# Substitutions in a minibinder for a DUF669 protein

The binder covers a surface made of a helix, several strands and lysine-bearing loops on the DUF669 domain-containing protein of Rubinisphaera brasiliensis. The structures and outcomes described here are model predictions, none of them tested by experiment.

Target sequence: MASLSFLDNFDAREVPESNFEPIPAGSYKAMAAKSEMKTSQAGAQYLSMQFKILDGEHKGRLIFNNFNLRHSKPDVAQMAKAEFASLCRACSVFNPRDTAELHNKPIMLKVGLQKRKDTGELQNTVKGYSPLGSASSAQSAPVESSSEPAPWE

Starting binder, 70 residues with four helices: DDDDLDLDEEEREAYLELMYKFYNDALADGGDEAALEKMSRAELYRILKRMFPSASDKVINRVIDYVKEQ

Structure prediction before any mutation:
């Protein structure tokens, strides 16, 4: 149970009702606005990233994603590293020493829908990261096939 | 452990994806990963089926096995 006294200036009437509904699945221009290493109640550390939609009908909406980079189960940690590397590539920051280096860099954020474990209601989830210029579908890791056209690209 | 030998490639990919999303969602609520290991298999099944209604029971049970591994 958490006290809400720290929200003394909170007024639900000033919060648009649509702020709590998920945005449609799709790719959005966005940036990482905030990041924080958090600790679970059991002491596990994870990276929480806040992404802000930069244009379109849903400008200003916040989408969160957690990266279990320090998870004790190795398959989880390995998948988290792969997802984080994808974000780093989208930001063109290949050797970050601090997550702040990823902030305020416009990217394409692939947003999806996922049912919550506690309610079953849909919420936004992050499905992927792309560089902003790759909206032309030059997604890519492809690369070596520049000397031979990839038959299915 | 050789449990992965029971899954074909599509099942293994589904298992890894569901497992990863499950752990990420558990943390999104400020959840405690150790508490997941204390849940019964029946409770874990209900949660995973709620999150992933179209996932097969085979894949869901493999995720539960992974969660319960020490």
């Amino acid at each position: 149970m958490a006290s809400l006294s720290f929200l003394d200036n909170f007024d639900a009437r000033e919060v648009p009702e649509s702020n709590f509904e998920p945005i449609p699945a799709g790719s959005y221009k966005a940036m990482a606005a905030k990041s924080e290493m958090k600790t679970s109640q059991a002491g596990a550390q994870y990276l929480s990233m806040q992404f802000k939609i930069l244009d379109g009908e849903h400008k200003g909406r916040l989408i969160f994603n957690n990266f279990n980079l320090r998870h004790s189960k190795p398959d989880v940690a390995q998948m988290a590293k792969a997802e984080f590397a994808s974000l780093c590539r989208a930001c063109s920051v290949f050797n970050p020493r601090d997550t702040a280096e990823l902030h305020n860099k416009p990217i394409m954020l692939k947003v999806g829908l996922q049912k919550r474990k506690d309610t079953g209601e849909l919420q936004n989830t992050v499905k992927g990261y792309s560089p902003l210029g790759s909206a032309s579908s030059a997604q890519s890791a492809p690369v070596e096939s520049s000397s031979e056209p990839a038959p299915w690209e | 452990d050789d449990d992965d030998l029971d899954l074909d490639e599509e099942e293994r990919e589904a298992y890894l994806e569901l497992m990863y999303k499950f752990y990420n969602d558990a943390l999104a609520d400020g959840g405690d990963e150790a508490a997941l290991e204390k849940m019964s298999r029946a409770e874990l099944y209900r949660i995973l089926k709620r999150m992933f209604p179209s996932a097969s029971d085979k894949v869901i049970n493999r995720v539960i096995d992974y969660v319960k591994e020490q």

Each variant is built on and compared with the parent sequence, meaning the best design up to that point.

## Helix 1 of the binder

Is binding lost with N24→H? Yes, predicted binding declines. In the parent sequence, N24 hydrogen-bonds to target N68, but the histidine variant cannot be placed reliably on the target. The larger ring may fit poorly where the small amide sits.

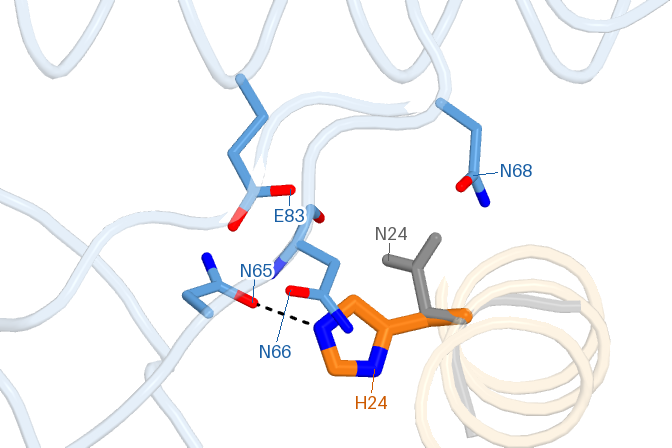
N24→H near target N65, N66, N68 and E83, with the old side chain gray, the new one orange and target residues blue. Each close-up shows one of several predicted models, with close polar atoms joined by dashes; the description keeps to bonds found in a majority of the models.

Is it true that Y23→L would leave binding unaffected? Yes, it is computed to be essentially unaffected, and the parent sequence stays. Y23 lies against target H71, K73 and V76, whereas leucine finds no lasting partner. The binder also sits differently, so the tie does not show that leucine can do the tyrosine's job.

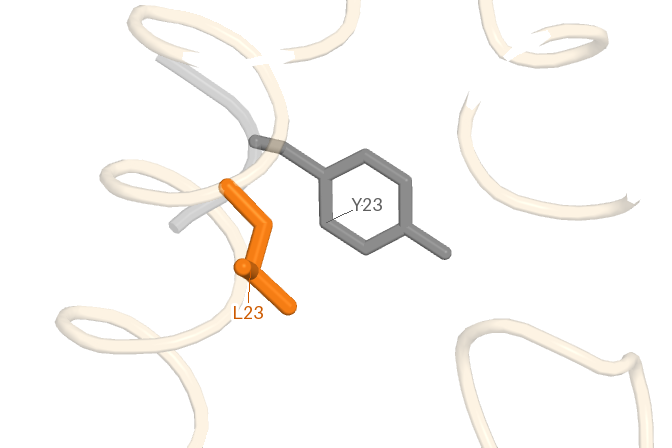
Y23→L, with the old binder laid onto the new pose.

Say we engineer Y15→R and Y20→V into the binder. Gain, loss, or no real change? No real change is predicted, and neither is kept. Position 15 only grazes target D75 either way. Y20 rests on target V76, M79, A80 and E83 and hydrogen-bonds to E83, while valine reaches only M79. A new hydrogen bond from binder E33 to target S72 may offset some of the lost contact.

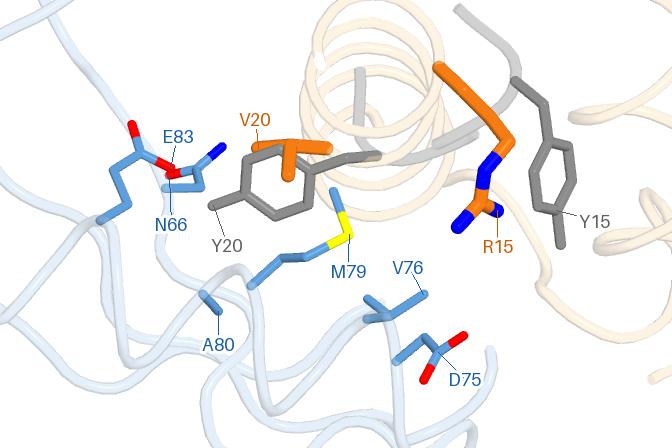
Y15→R and Y20→V with target D75, V76, M79, A80 and E83.

Does A26→V tend to improve or spoil binding? It improves predicted binding greatly, and this variant becomes the parent sequence. Alanine scarcely reaches target K117, while valine packs against it, plausibly along the lysine's nonpolar stem. Elsewhere, binder Y23 and the V67 backbone gain hydrogen bonds to target K73. The bond from binder N24 to target N68 disappears, which suggests it is dispensable.

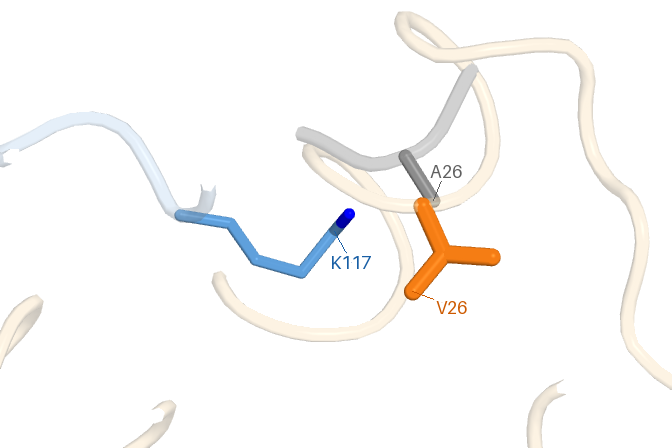
A26→V beside target K117.

## The target helix and its neighboring loop

Is binding lost with Y23→K? Yes, modelled binding declines sharply. The tyrosine now both packs against target H71, K73 and V76 and hydrogen-bonds to K73. With lysine, no dependable arrangement emerges, perhaps because the ring is gone and a positive charge faces target K73.

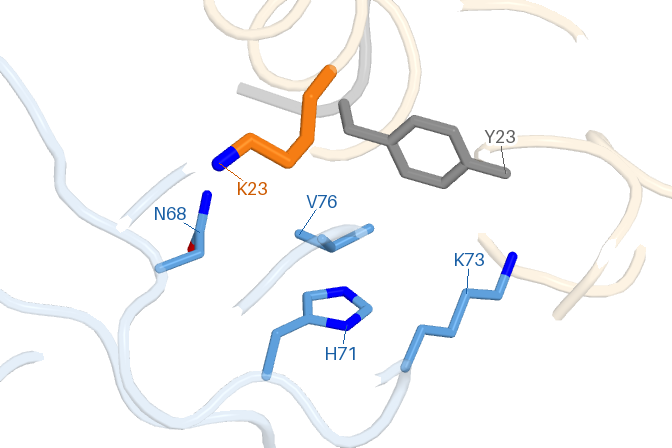
Y23→K among target N68, H71, K73 and V76.

Would D4→Y together with E69→R leave binding unaffected? No, it is expected to drop. Position 4 goes from no stable contact to brushing target D75. Position 69 loses its backbone hydrogen bond to target K73, and binder Y23 and V67 lose their bonds to that lysine too. Repulsion between arginine and lysine could be responsible, though the substitutions are not tested separately.

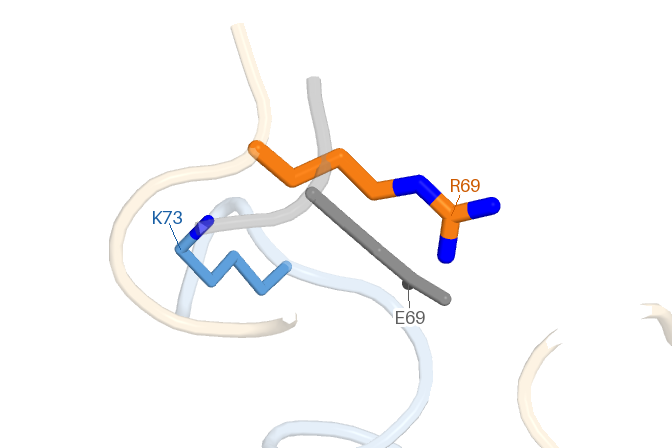
E69→R beside target K73.

Say we put L16→D into the binder. Gain, loss, or no real change? A large predicted loss. L16 lies against target M79, and the aspartate variant has no well-defined position on the target. A short, charged side chain is probably a poor partner for the greasy methionine, since burying it would mean stripping away water.

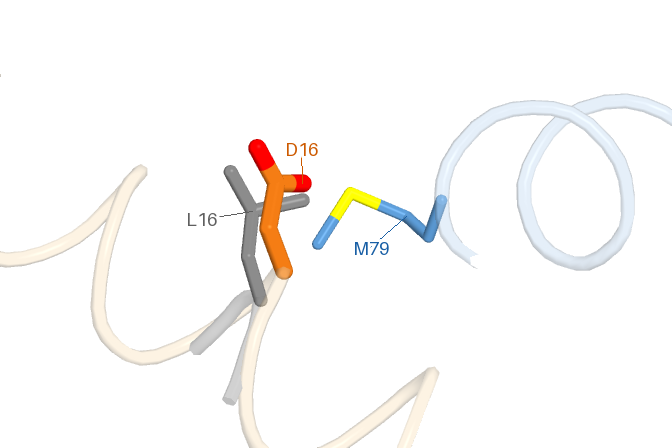
L16→D beside target M79.

Does Y66→W, in binder helix 4, improve or spoil binding? It spoils predicted binding badly. Y66 packs against target K73 and D75, with hydrogen bonds from its own backbone to K73 and from its side chain to the D75 backbone. Tryptophan leaves the docking uncertain. It is bulkier and lacks the hydroxyl, and either difference could matter.

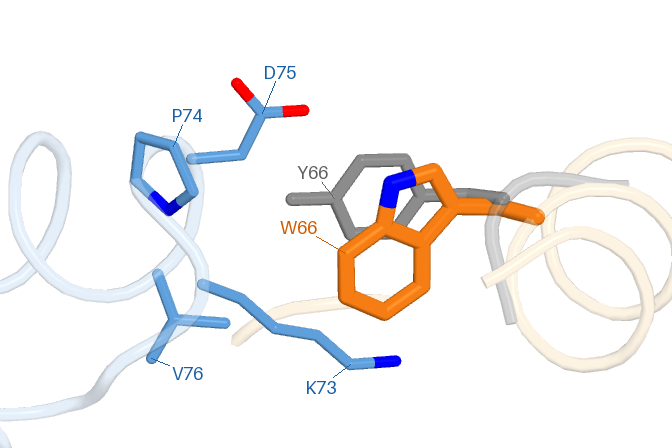
Y66→W with target K73, P74, D75 and V76.

## The target strands and the K117 loop

Is binding lost with K21→Q and L27→A? Yes, computed binding declines. L27 rests on target Y46 and N68; alanine touches target Y46 and N66 instead and bonds to Y46 through its backbone. Where K21 only skims the surface, glutamine packs against target Q114 and T125 and bonds to the V126 backbone. Meanwhile, binder Y20 and Y23 lose their hydrogen bonds to target E83 and K73, respectively. This rearrangement may cost more than it returns, but neither substitution can be singled out.

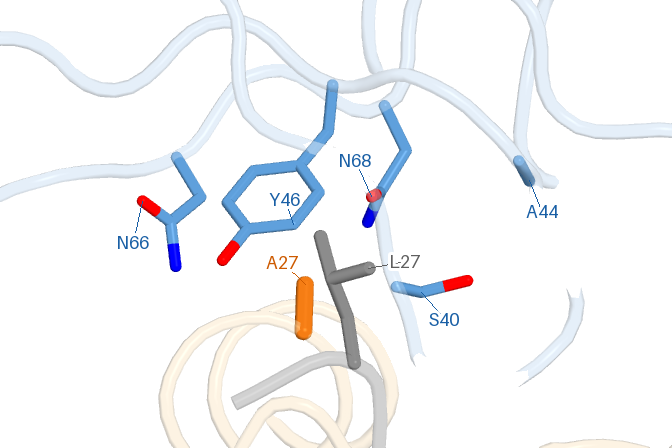
L27→A among target S40, A44, Y46, N66 and N68.

Is it true that M51→L, in binder helix 3, would leave binding unaffected? No, predicted binding drops steeply. M51 lies against target K117 and makes a backbone hydrogen bond to target Q114, while the leucine variant yields no trustworthy complex. Both side chains are nonpolar, so shape is the likely issue: methionine is flexible and unbranched.

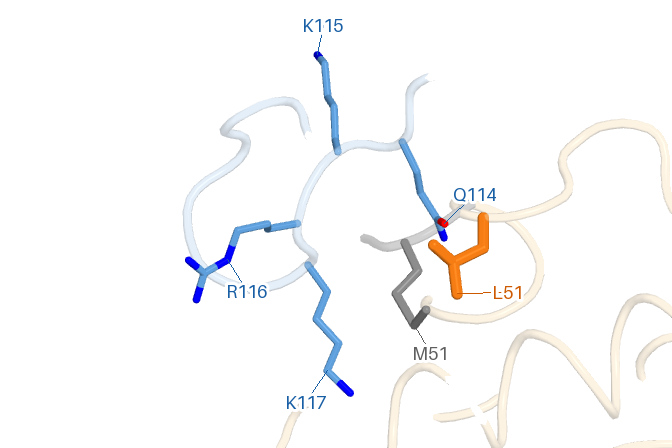
M51→L with target Q114, K115, R116 and K117.

Suppose we introduce R50→K. Gain, loss, or no real change? No real change is computed, so arginine stays. R50 hydrogen-bonds to the backbone of target K117 and D118 and touches G120, whereas lysine only skims that loop. Binder D25 gains a salt bridge to target R116, which may compensate, or the arginine's bonds may simply contribute little.

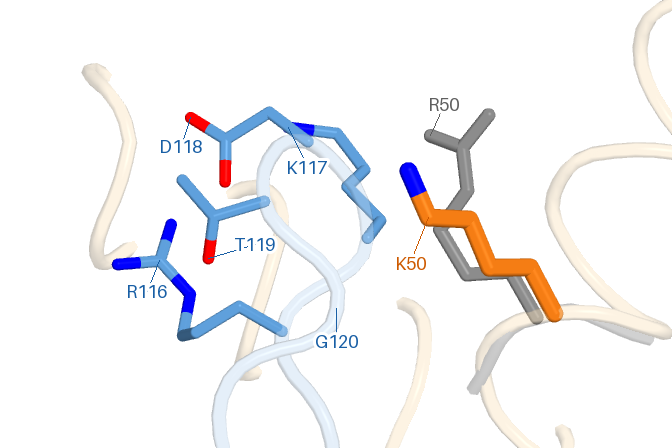
R50→K with target R116, K117, D118, T119 and G120.

## The aromatic face of binder helix 1

Does Y20→H tend to improve or spoil binding? It is predicted to spoil it severely. Histidine keeps contact with target M79 and the hydrogen bond to E83, but lets go of V76 and A80. Binder Y23 and V67 also lose their bonds to target K73, although polar contacts form elsewhere. Reduced packing alone is an unconvincing explanation, since valine is tolerated in the earlier paired variant. Histidine's polarity may suit this patch poorly.

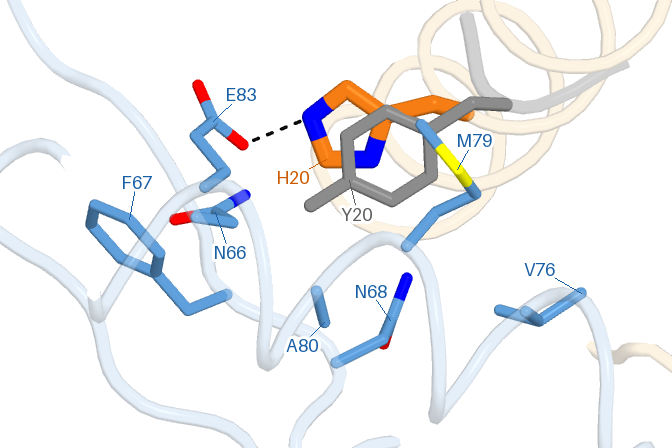
Y20→H with target V76, M79, A80 and E83.

Is binding lost with Y23→H? Yes, the modelled decline is large. Tyrosine contacts target H71, K73 and V76, and with histidine no reliable placement is found. The smaller ring may be unable to cover that patch and still bond to K73. Given leucine's earlier tie, nonpolar bulk may matter here, though that variant has a different parent sequence and pose.

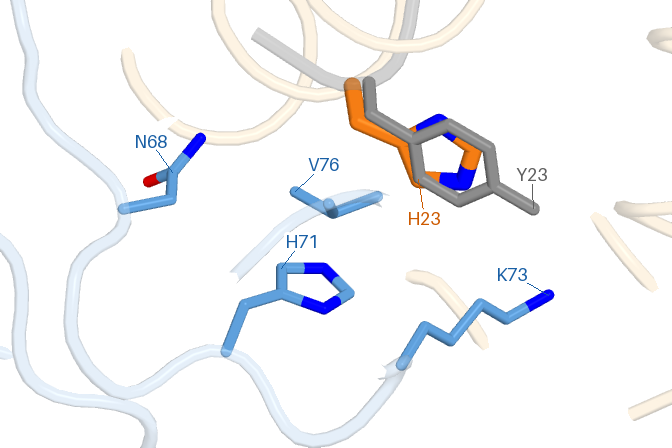
Y23→H among target N68, H71, K73 and V76.

## The target's C-terminal tail and nearby strands

Is it true that E17→I would leave binding unaffected? No, predicted binding rises, and I17 joins the parent sequence. Glutamate makes only glancing contact with target K127, while isoleucine packs against target W152. The gain plausibly comes from giving the broad tryptophan ring a nonpolar surface to rest on.

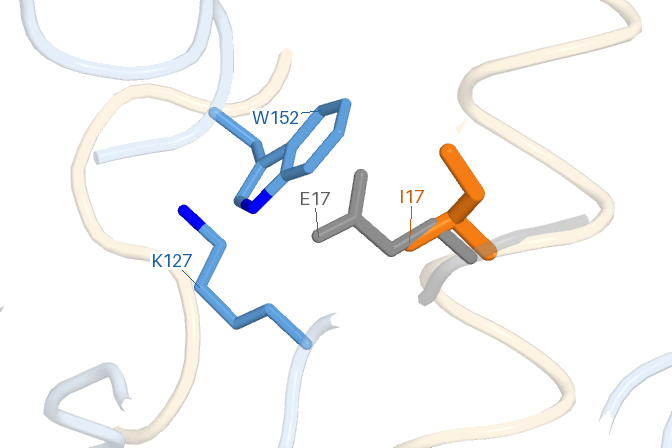
E17→I with target K127 and W152.

Say we engineer in both K21→R and D25→Q. Gain, loss, or no real change? A computed gain, and both are carried forward. K21 lightly touches target Q114, T125 and W152; arginine hydrogen-bonds to Q114 and forms a salt bridge with target E144, despite the like charge of target K127 nearby. Glutamine gives up D25's salt bridge to target K117 but keeps the packing and backbone bond there, adding contact with target R116 and a bond to the K115 backbone. Binder V26 eases away from target K117. The wider polar network may explain the gain, with each substitution's share unknown.

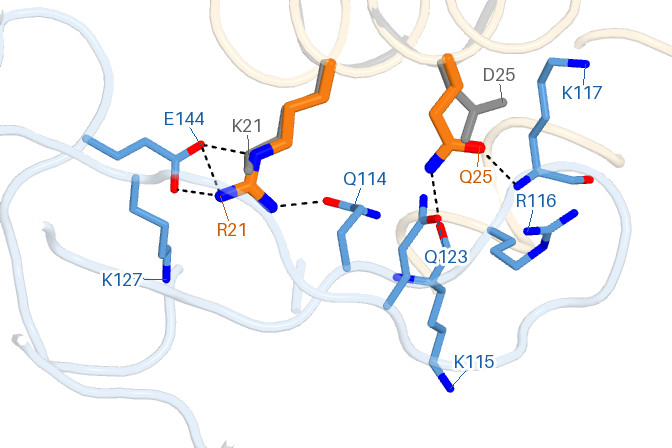
K21→R and D25→Q with target Q114, K115, R116, K117, K127 and E144.

Does A55→L, in a binder loop, improve or spoil binding? It spoils modelled binding by a wide margin. A55 sits against target W152, and the leucine variant cannot be docked with confidence. There is probably room for little more than a methyl group beside the tryptophan.

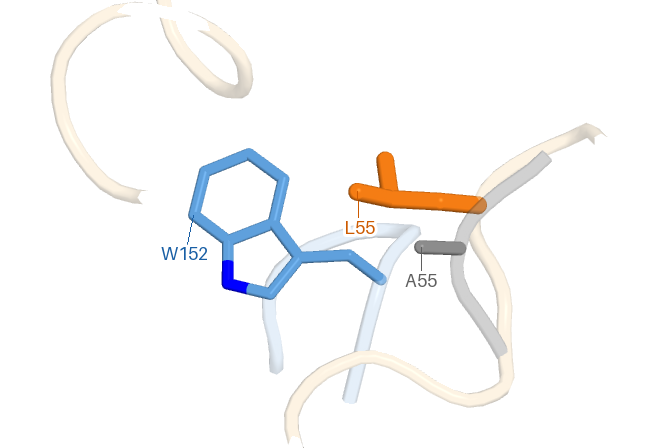
A55→L beside target W152, with the variant laid onto the earlier design's pose.

## The C-terminal turn of binder helix 1

Is binding lost with E13→R and A28→P? Yes, it is expected to decline. Position 13 has no lasting target contact before or after. Proline, unlike alanine, touches target Y46, but binder Y15 loses a hydrogen bond to target D75 and binder M19 leaves target V76. Proline lacks a backbone NH and may distort the helix, although an effect of the charge reversal cannot be excluded.

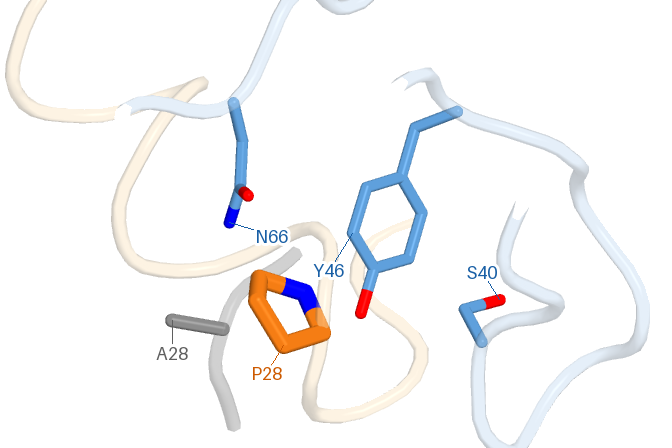
A28→P with target S40, Y46 and N66.

Would V26→A, which restores the starting residue, leave binding unaffected? No, predicted binding drops. Both side chains only graze target K117 here, so that contact does not explain the result. Binder Y15 and Y23 lose hydrogen bonds to target D75 and K73, respectively, and binder L27 leaves target Y46. Valine may therefore help by positioning the helix as a whole.

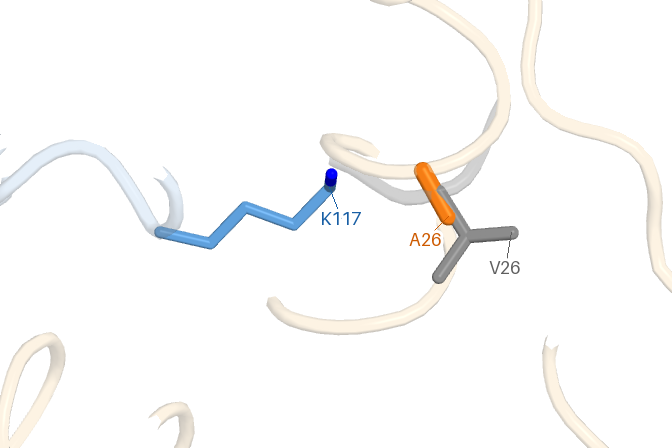
V26→A beside target K117.

Say we combine L27→V with R50→I. Gain, loss, or no real change? No real change is predicted, and the parent sequence stands. Valine preserves leucine's contacts with target Y46 and N68. Isoleucine packs against target K117, replacing arginine's bond to that residue's backbone and its contacts with target T119 and G120. Both positions seem to allow some latitude, unless opposing effects cancel.

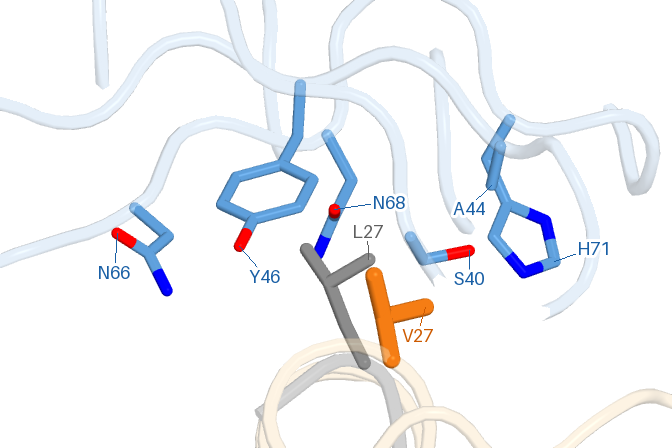
L27→V among target S40, A44, Y46, N66, N68 and H71.

## The whole interface

The best design carries E17→I, K21→R, D25→Q and A26→V, and its predicted binding is far better than that of the starting binder.

Its sequence: DDDDLDLDEEEREAYLILMYRFYNQVLADGGDEAALEKMSRAELYRILKRMFPSASDKVINRVIDYVKEQ

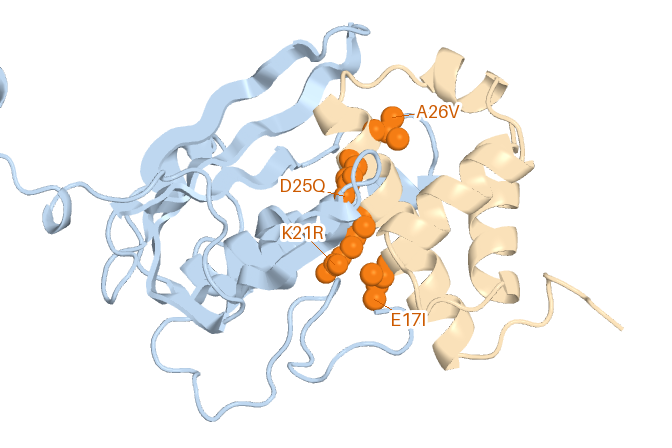
The final complex, with the target pale blue, the binder pale orange and side chains that differ from the start as orange spheres.

Along the target helix and its neighboring loop, the predictions favor nonpolar packing supported by hydrogen bonds. Binder L16 covers target M79, binder Y20 spans target M79, A80 and E83, and binder Y23 and Y66 engage target K73. Around target K117, they favor flexible methionine at binder position 51 and valine over alanine at 26. Binder R21 and Q25 are favored as a pair, offering polar contacts to target Q114, E144 and the backbone of K115 and K117. Target W152 is best served by a nonpolar side chain at binder position 17 and a small one at 55.

Binder position 50 appears permissive, and 27 accepts valine in the pairing tried. The predictions argue against aspartate at 16, lysine at 23, histidine at 20, 23 or 24, leucine at 51 or 55, and tryptophan at 66. Alanine at 27, proline at 28 and arginine at 69 also look best avoided, though the evidence against them comes only from paired substitutions.